User: The target is a bacterial GIY-YIG domain-containing protein: MMKIKIHWTTALTLRADPQLIYSPSVLESVDDVPGVYVFARKYGSRVTPLYVGKALNLKGRIKQQLNNLRLMRQIQDWEKNGARVLLLGYLKVHGSQDVGTALDVIERALIEHGLAEGHPLVNVQGTRTPFHTLSFTGNRMSEQVAPRQMFVKA
The starting design is a 94-residue minibinder: MSIDLRLRKGNASIRIRAEPIPGTGRYRAVIEVRVDDLVIEVSGEIPAKDPKDLRRKLRKRAQFAILIAALSAPSGTAVPVARVLSDLLFRLLS

Predicted starting complex, target first:
């Protein structure tokens, strides 16, 4: 049996900092465990993912990203209105699949889901790879129907 | 209001649970997607204004779990896995 568990934490609001673009104080709420992270814009009820990443050591990787001023500037400047938030998905894997492989799958799923939803993910624009589009045959019965398309690498 | 929905067809199943966290406007949610011996579990707290908002957010998390299942499945089976699970999700939340 292979089991992949993802636990999403409550979104963390990024706060301005005099030295950096966003304060590293958010790190106090980040565990140093394997997982995925999403920098996003929150405006009202709308959450727009802007950057997706993964790490074996989430806290250390988020610290590195907060010091990446070019990236933080891009996140800050994308539609100036709205809050900037950090979404964390902590990972546990049971069975024969290793954690690194699971992180790759989950990160790819987040990117592909965001692209299918039409979100402007920053971290794929310069590295796009041709993808096969998977289409599901069937009637569109309501807005409750699952995604009609998925993107997979050939 | 709490949710505990489950549906199985053959070797595939989905379970969606959500319990209100008293006084917070948030729900503790757990979504499990299974095909054969592959199990994807996605959990966390979901802020929701009302049952319609909660249902919409649960659907999005289930769709994400289905995508992970399809990407984790043996080569060449991604579309069948996604299709069977998507059909279950539609029935479960329709």
């Amino acid at each position: 049996m292979m089991k992949i568990k993802i636990h999403w934490t409550t979104a963390l609001t990024l706060r301005a900092d005099p030295q950096l673009i966003y304060s590293p104080s958010v790190l106090e709420s980040v565990d140093d465990v394997p997982g995925v992270y999403v920098f996003a814009r929150k405006y009202g009820s709308r959450v727009t993912p802007l950057y997706v990443g993964k790490a074996l050591n989430l806290k250390g990787r988020i610290k590195q990203q907060l010091n990446n001023l070019r990236l933080m500037r891009q996140i800050q400047d994308w539609e100036k209105n709205g809050a900037r938030v950090l979404l964390l998905g902590y990972l546990k894997v049971h069975g024969s699949q290793d954690v690194g492989t699971a992180l790759d799958v989950i990160e790819r799923a987040l990117i592909e889901h965001g692209l299918a939803e039409g979100h402007p993910l920053v971290n794929v624009q310069g590295t796009r790879t041709p993808f096969h589009t998977l289409s599901f045959t069937g009637n569109r019965m309501s807005e409750q129907v699952a995604p009609r398309q998925m993107f997979v690498k050939a | 209001m709490s949710i505990d929905l489950r549906l199985r067809k053959g070797n595939a199943s989905i379970r969606i649970r959500a319990e209100p966290i008293p006084g917070t406007g948030r729900y503790r949610a757990v979504i499990e997607v299974r095909v054969d011996d592959l199990v994807i579990e996605v959990s966390g707290e979901i802020p929701a204004k009302d049952p319609k908002d909660l249902r919409r957010k649960l659907r999005k998390r289930a769709q994400f779990a289905i995508l992970i299942a399809a990407l984790s499945a043996p080569s060449g089976t991604a579309v069948p896995v996604a299709r069977v699970l998507s059909d279950l999700l539609f029935r479960l939340l329709s």
Where do they meet?

Expert: Every structure and binding outcome here comes from computation, and none from measurement. The binder's strand 4 pairs with the target's N-terminal strand through backbone hydrogen bonds to target M2, I4, I6 and W8. Binder helix 1 lies against the target helix bearing A109 and L110, while binder helix 2 touches target L134, V145 and M150. Each mutant carries swaps in the binder and is compared with the reference, the best design so far.

User: In helix 1, I66 grazes target M150, and I68 grazes target I6, V105, I106 and A109. Evaluate I66L with I68L: better binder, worse binder, or equivalent?

Expert: A far worse binder, as predicted, so the start remains the reference. The mutant has no reliable placement on the target. Side-chain shape may matter, but such light contacts don't explain the loss, and neither swap is isolated.

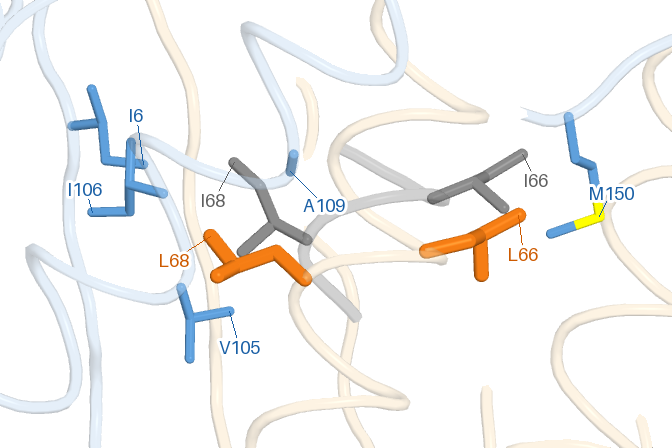
I66L and I68L near target I6, V105, I106, A109 and M150, with old side chains gray, new ones orange and target residues blue. In every panel, a dashed line is a polar contact in that particular model; the discussion ignores those that don't recur across predictions.

User: I40, on strand 4, rests against target I4. What happens to affinity with I40V?

Expert: Predicted affinity falls sharply, and the swap is dropped. No dependable bound structure emerges. Valine is one carbon smaller and may cover target I4 less well.

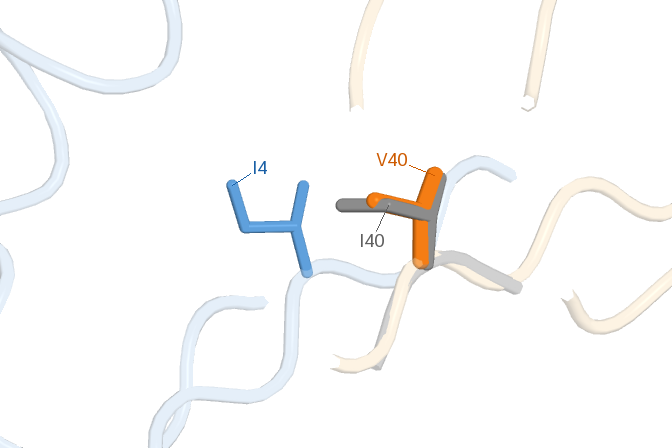
I40V laid onto the reference pose, beside target I4.

User: Its neighbor V39 makes backbone hydrogen bonds with target M2 and I4 and leans on target K3. Does V39L weaken the interaction?

Expert: Yes, it greatly weakens the modelled interaction, so V39 stays. The new contacts are uncertain. Valine branches next to the backbone and favors strands more than leucine does, which may help hold the pairing edge in shape.

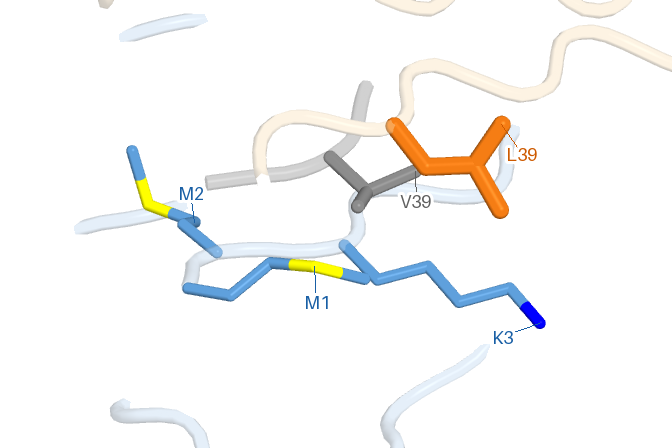
V39L with target M1, M2 and K3.

User: I40 contacts target I4, and F90 in helix 2 contacts target V145. Is the mutant with I40D and F90V worse at binding than the reference?

Expert: Yes, it is predicted to be far worse and is set aside. It finds no convincing docking position. A charge beside the greasy target I4 is plausibly costly, though shrinking binder F90 could also contribute.

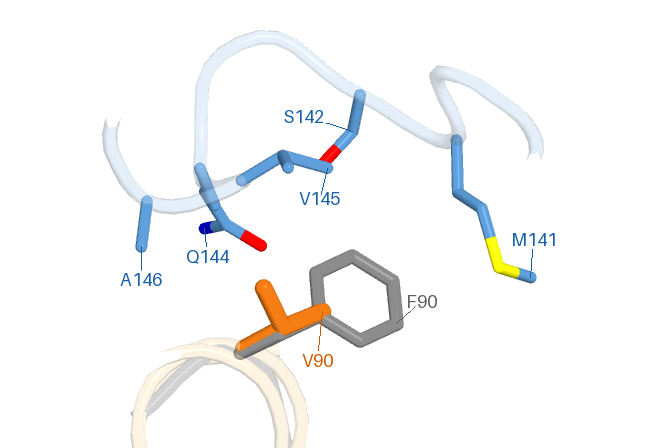
F90V overlaid on the reference pose, with target M141, S142, Q144, V145 and A146.

User: On strand 4, E41 pairs with target I4 and I6 and touches K5, while S43 pairs with target I6 and W8 and hydrogen-bonds to H7. In helix 2, A82 meets target M150, and S86 brushes target F136 and A146. Could E41W, S43N, A82S and S86L cost the binder some grip?

Expert: Yes, the predicted grip loosens greatly, and the reference stands. With no trustworthy complex, the cause is unclear. Asparagine's low preference for strands and tryptophan's bulk are both candidates.

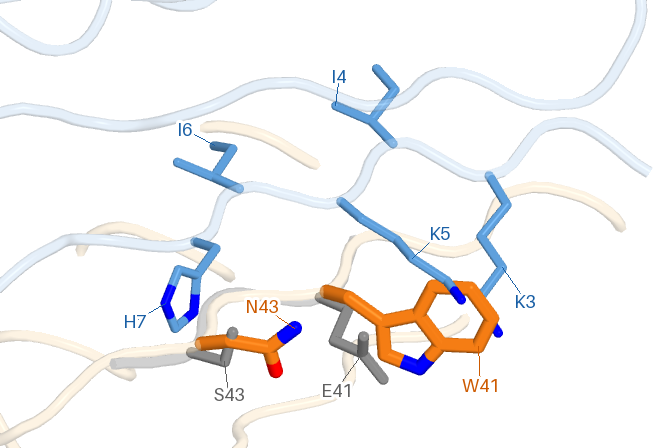
E41W and S43N on the reference pose, with target K3, I4, K5, I6 and H7.

User: Loop residue D37 touches target M1 and bonds to the backbone of target M2. On strand 4, I40 meets target I4, and V42 skims target I6 and W8. R83 in helix 2 skims target F136. Are D37I, I40Y, V42M and R83Y together likely to harm binding?

Expert: Yes, they are predicted to be harmful, and none is kept. The binding geometry is unresolved. Tyrosine may fit against target I4 less well than isoleucine, but the other swaps cloud that reading.

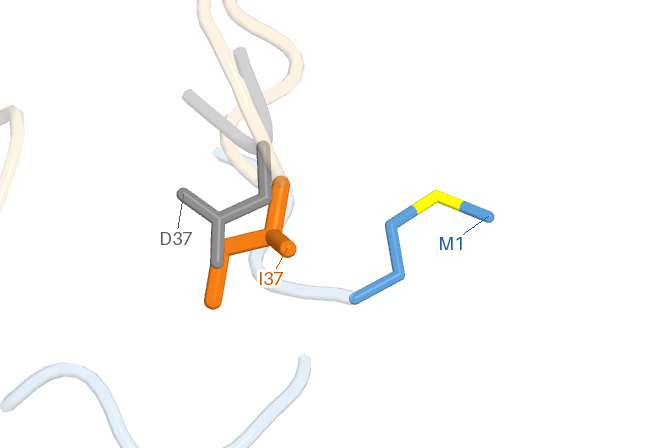
D37I beside target M1.

User: V39 and E41 pair with the target strand and touch its K3 and K5. K60 in helix 1 forms a salt bridge with target E117, and F90 meets target V145. Evaluate V39A, E41Q, K60T and F90M: better, worse, or equivalent?

Expert: Far worse in the prediction, leaving the reference unchanged. No clear bound arrangement appears. Losing a strand-favoring valine and two interface charges could each matter.

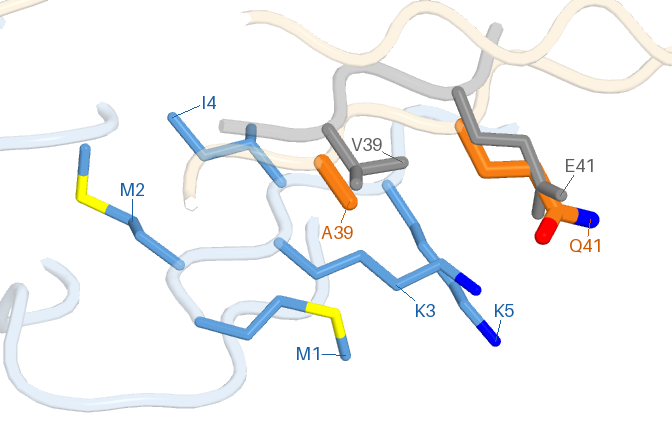
E41Q and V39A placed on the reference pose, with target M1, M2, K3, I4 and K5.

User: On strand 4, L38 lies against target M2, and E41 lies along target K5. What happens to affinity when L38V and E41D are introduced?

Expert: Computed affinity falls steeply, so both are discarded. The mutant cannot be placed with confidence. Both swaps shorten a side chain while preserving its chemistry, which suggests that reach matters, though aspartate is also a poor strand former.

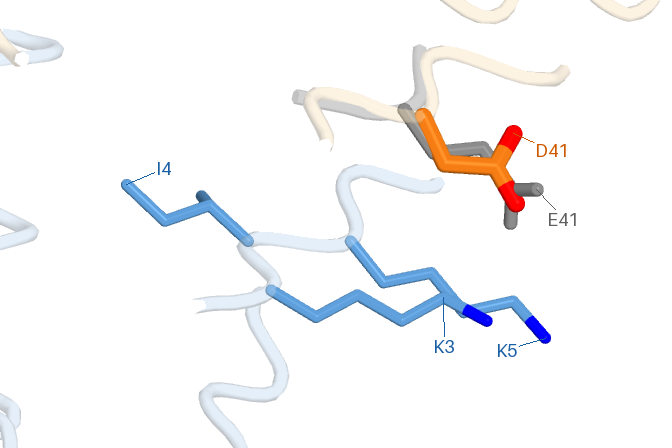
E41D with target K3, I4 and K5.

User: Q63 in helix 1 only brushes target H113. Does Q63R weaken the interaction?

Expert: No, the predicted interaction tightens, and this mutant becomes the reference. R63 forms a salt bridge with target E117, and a long, positive side chain reaching that acid is the likely benefit. Elsewhere, binder E41 gains a salt bridge with target K3, while binder E45 loses its hydrogen bond to target T10 and binder L67 its packing against target H113.

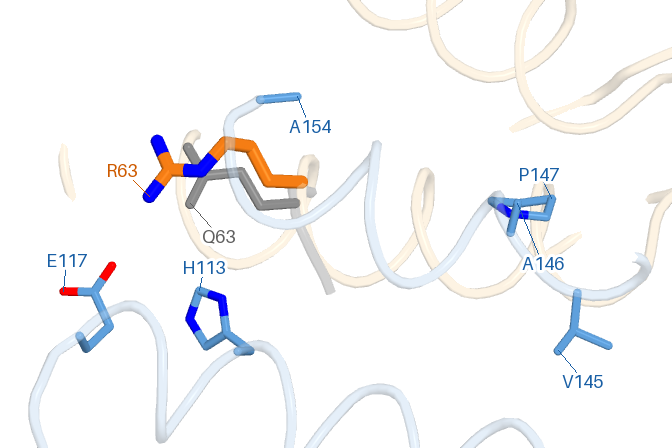
Q63R with target H113, E117, V145, A146, P147 and A154.

User: One helical turn along, L67 rests on target A109. Is the L67K mutant worse at binding than the reference?

Expert: No, it's predicted to be better, and L67K is carried forward. K67 still touches target A109, adds packing against target E112 and H113, and forms a salt bridge with that E112. Lysine probably suits the spot because its hydrocarbon stem replaces leucine's packing while its tip meets the acid.

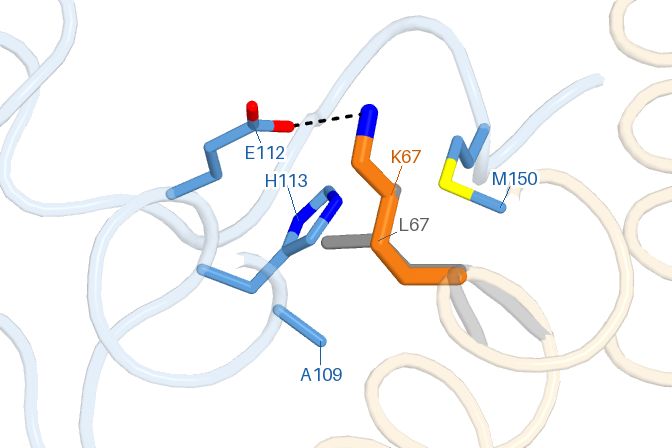
L67K with target A109, E112, H113 and M150, the old binder laid onto the new pose.

User: On strand 4, G44 grazes target H7 and W8. I46 on that strand and S86 and R91 in helix 2 have no lasting target contact. Could G44I, I46M, S86D and R91K cost some grip?

Expert: No, the modelled grip stays about as before, and the swaps are not adopted. I44 settles against target W8, the other three still make no stable contact, and the binder shifts, its E41 gaining a salt bridge with target K5. Added contacts don't necessarily add up to a gain.

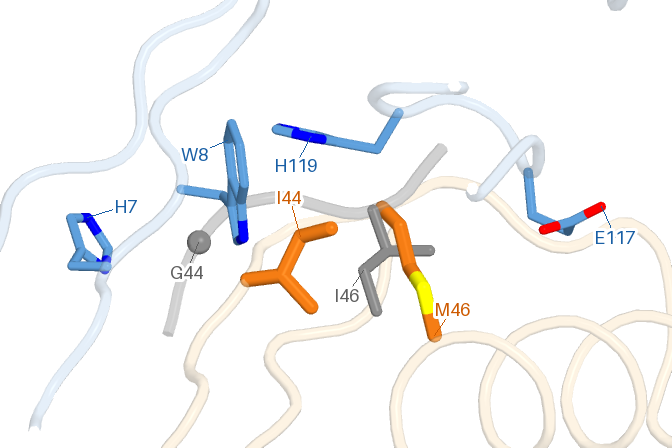
G44I and I46M with target H7, W8, E117 and H119.

User: In helix 1, R61 lightly touches target W8, and A70 has no consistent target contact. Is R61M with A70V likely to harm binding?

Expert: No, the pair is predicted to be beneficial and joins the reference. The binder repositions, with M61 skimming target E117 and G118 and V70 still lacking a steady partner. These contacts don't explain the gain.

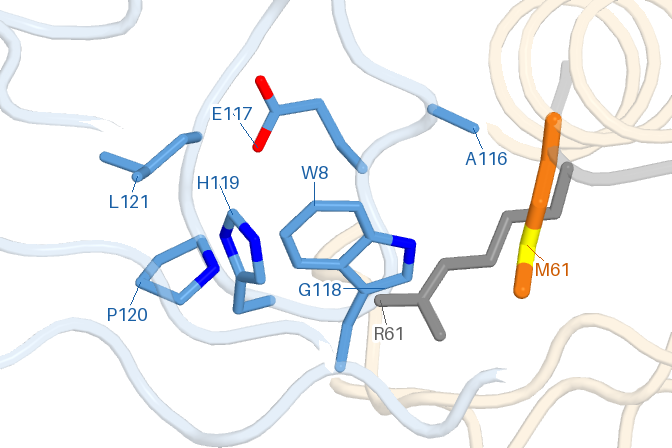
R61M with target W8, A116, E117, G118, H119, P120 and L121.

User: D37 bonds to the backbone of target M2, and V42 grazes target I6 and W8. In helix 1, K60 now only brushes target V122, N123 and Q125, and S72 brushes target I4 and V105. Evaluate D37N, V42N, K60G and S72F: better, worse, or equivalent?

Expert: A better binder by prediction, and all four are kept. F72 nestles among target M2, I4, Q97, A102 and V105. N42 hydrogen-bonds to target W8, N37 keeps the backbone bond, and G60 grazes target H113. Binder S43 also gains a hydrogen bond to the backbone of target I6. An aromatic ring filling a mostly hydrophobic patch is a plausible reason, but no mutant separates it from the other swaps.

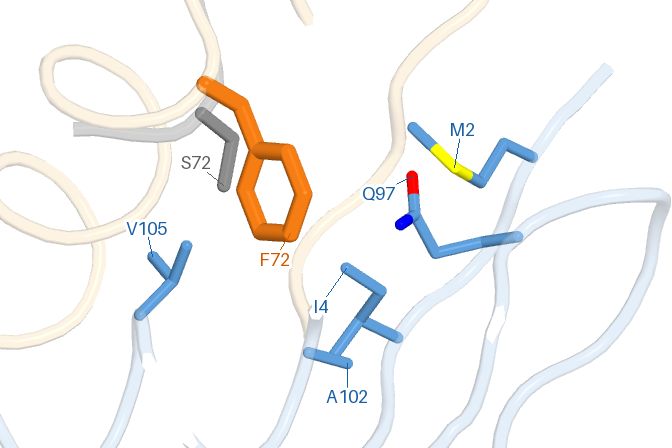
S72F with target M2, I4, Q97, A102 and V105.

User: K67 lies against target A109 and E112, forming a salt bridge with the latter. What happens to affinity with K67V?

Expert: Predicted affinity falls, so K67 stays. The pose moves, and V67 keeps only the contact with target A109. Leucine and valine both trail lysine here, which supports the inference that reaching target E112 with a positive charge matters.

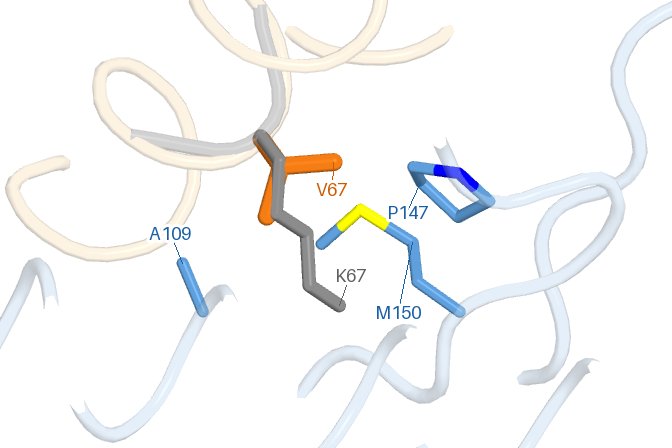
K67V with target A109, P147 and M150, the old binder overlaid on the new pose.

User: In helix 1, F64 sits against target W8, A109, L110 and H113, and I68 against target I106. Do F64Y and I68F weaken the interaction?

Expert: Yes, they weaken it greatly in the model, and neither is kept. Y64 touches target L110 and P147, and F68 touches target I6 and I106. As the binder shifts, its K67 trades target E112, salt bridge included, for target P147, and its L71 loses target R108. The extra hydroxyl, the larger residue at 68, or both may crowd a closely fitted surface.

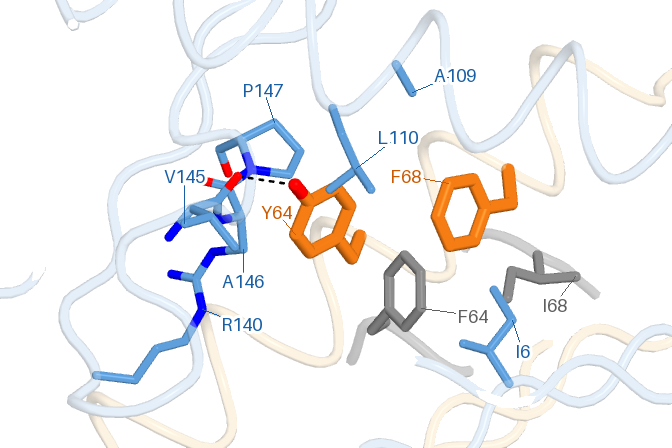
F64Y and I68F with target I6, A109, L110, R140, V145, A146 and P147.

User: L38 touches target M2, and S43 bonds with target I6, H7 and W8. In helix 1, K57 has no regular target partner, and R63 bridges to target E117. Is the mutant with L38F, S43Q, K57R and R63P worse than the reference?

Expert: Yes, its predicted binding is far worse, and the reference holds. In a shifted pose, F38 adds target I4, Q43 keeps the strand pairing and its bond to target H7, and R57 stays unengaged. Binder E41 and N42 gain contacts with target K5 and I6 respectively, but P63 loses the salt bridge. That loss and proline's tendency to disrupt helices may outweigh the additions, though R63P isn't tested alone.

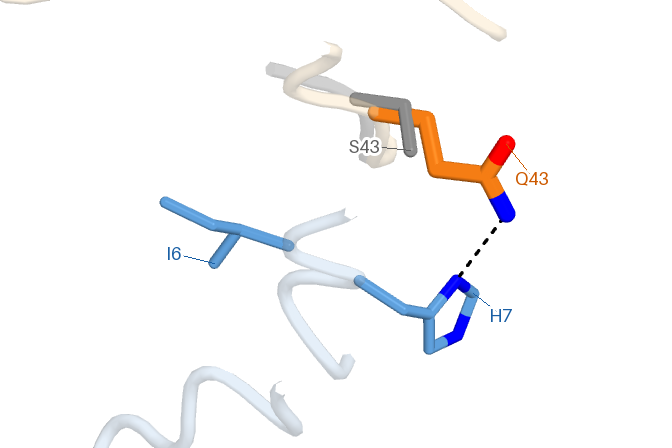
S43Q with target I6 and H7, the old binder set onto the new pose.

User: E41 pairs with target I4 and I6, touches target K5 and bridges to target K3. F64 meets target W8, A109, L110 and H113. Could E41Y with F64L cost some grip?

Expert: Yes, the expected grip loosens drastically, and both are rejected. No credible complex results. Removing the acid beside two target lysines, or the broad ring against the target helix, could account for it.

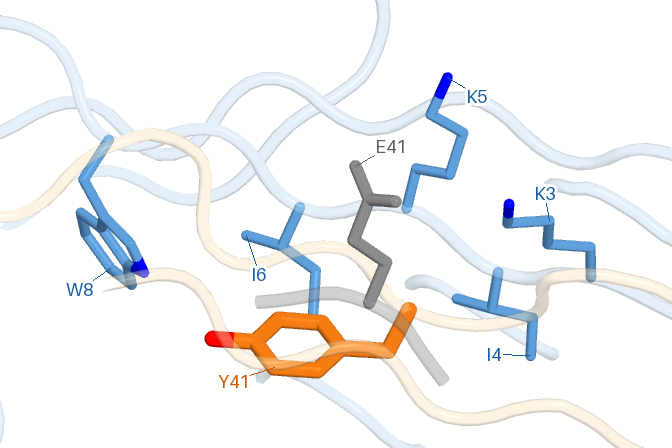
E41Y laid onto the reference pose, with target K3, I4, K5, I6 and W8.

User: Which design comes out best, and what does this target want from a binder?

Expert: The best carries D37N, V42N, K60G, R61M, Q63R, L67K, A70V and S72F. It is predicted to bind far better than the start, with a confidently modelled interface.

Its sequence is: MSIDLRLRKGNASIRIRAEPIPGTGRYRAVIEVRVDNLVIENSGEIPAKDPKDLRRKLRGMARFAIKIAVLFAPSGTAVPVARVLSDLLFRLLS

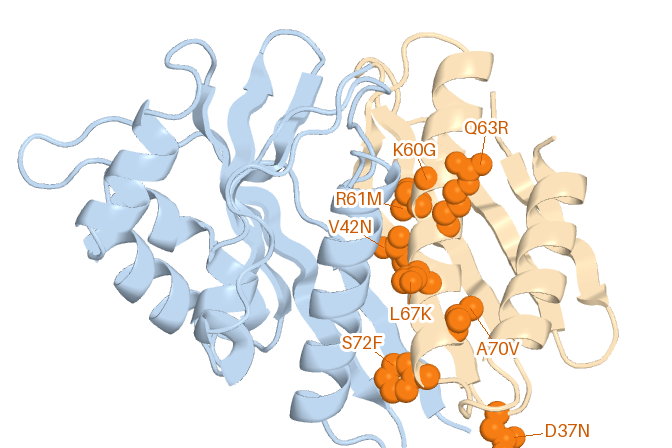
The whole final complex, with the target pale blue, the binder pale orange and side chains that differ from the start as orange spheres.

The predictions favor a binder whose residues 37 to 43 pair with the target's N-terminal strand. That edge uses branched V39 and I40 against target K3 and I4, hydrophobic L38 against target M2, and a long acid, E41, beside target K3 and K5. Polar N42 and S43 hydrogen-bond to target W8 and H7.

On helix 1, they favor hydrophobic F64, I68, L71 and F72 covering the target's helix and adjoining strand, flanked by long, positive side chains at 63 and 67 for target E117 and E112. Those two charges have the clearest support, since each improves predicted binding as a single swap.

The predictions argue against even conservative changes such as V39L and I40V, and against leucine or valine at 67. Less directly, because the evidence comes from combined swaps, they discourage replacing E41, reshaping F64 or I68, and putting proline at 63.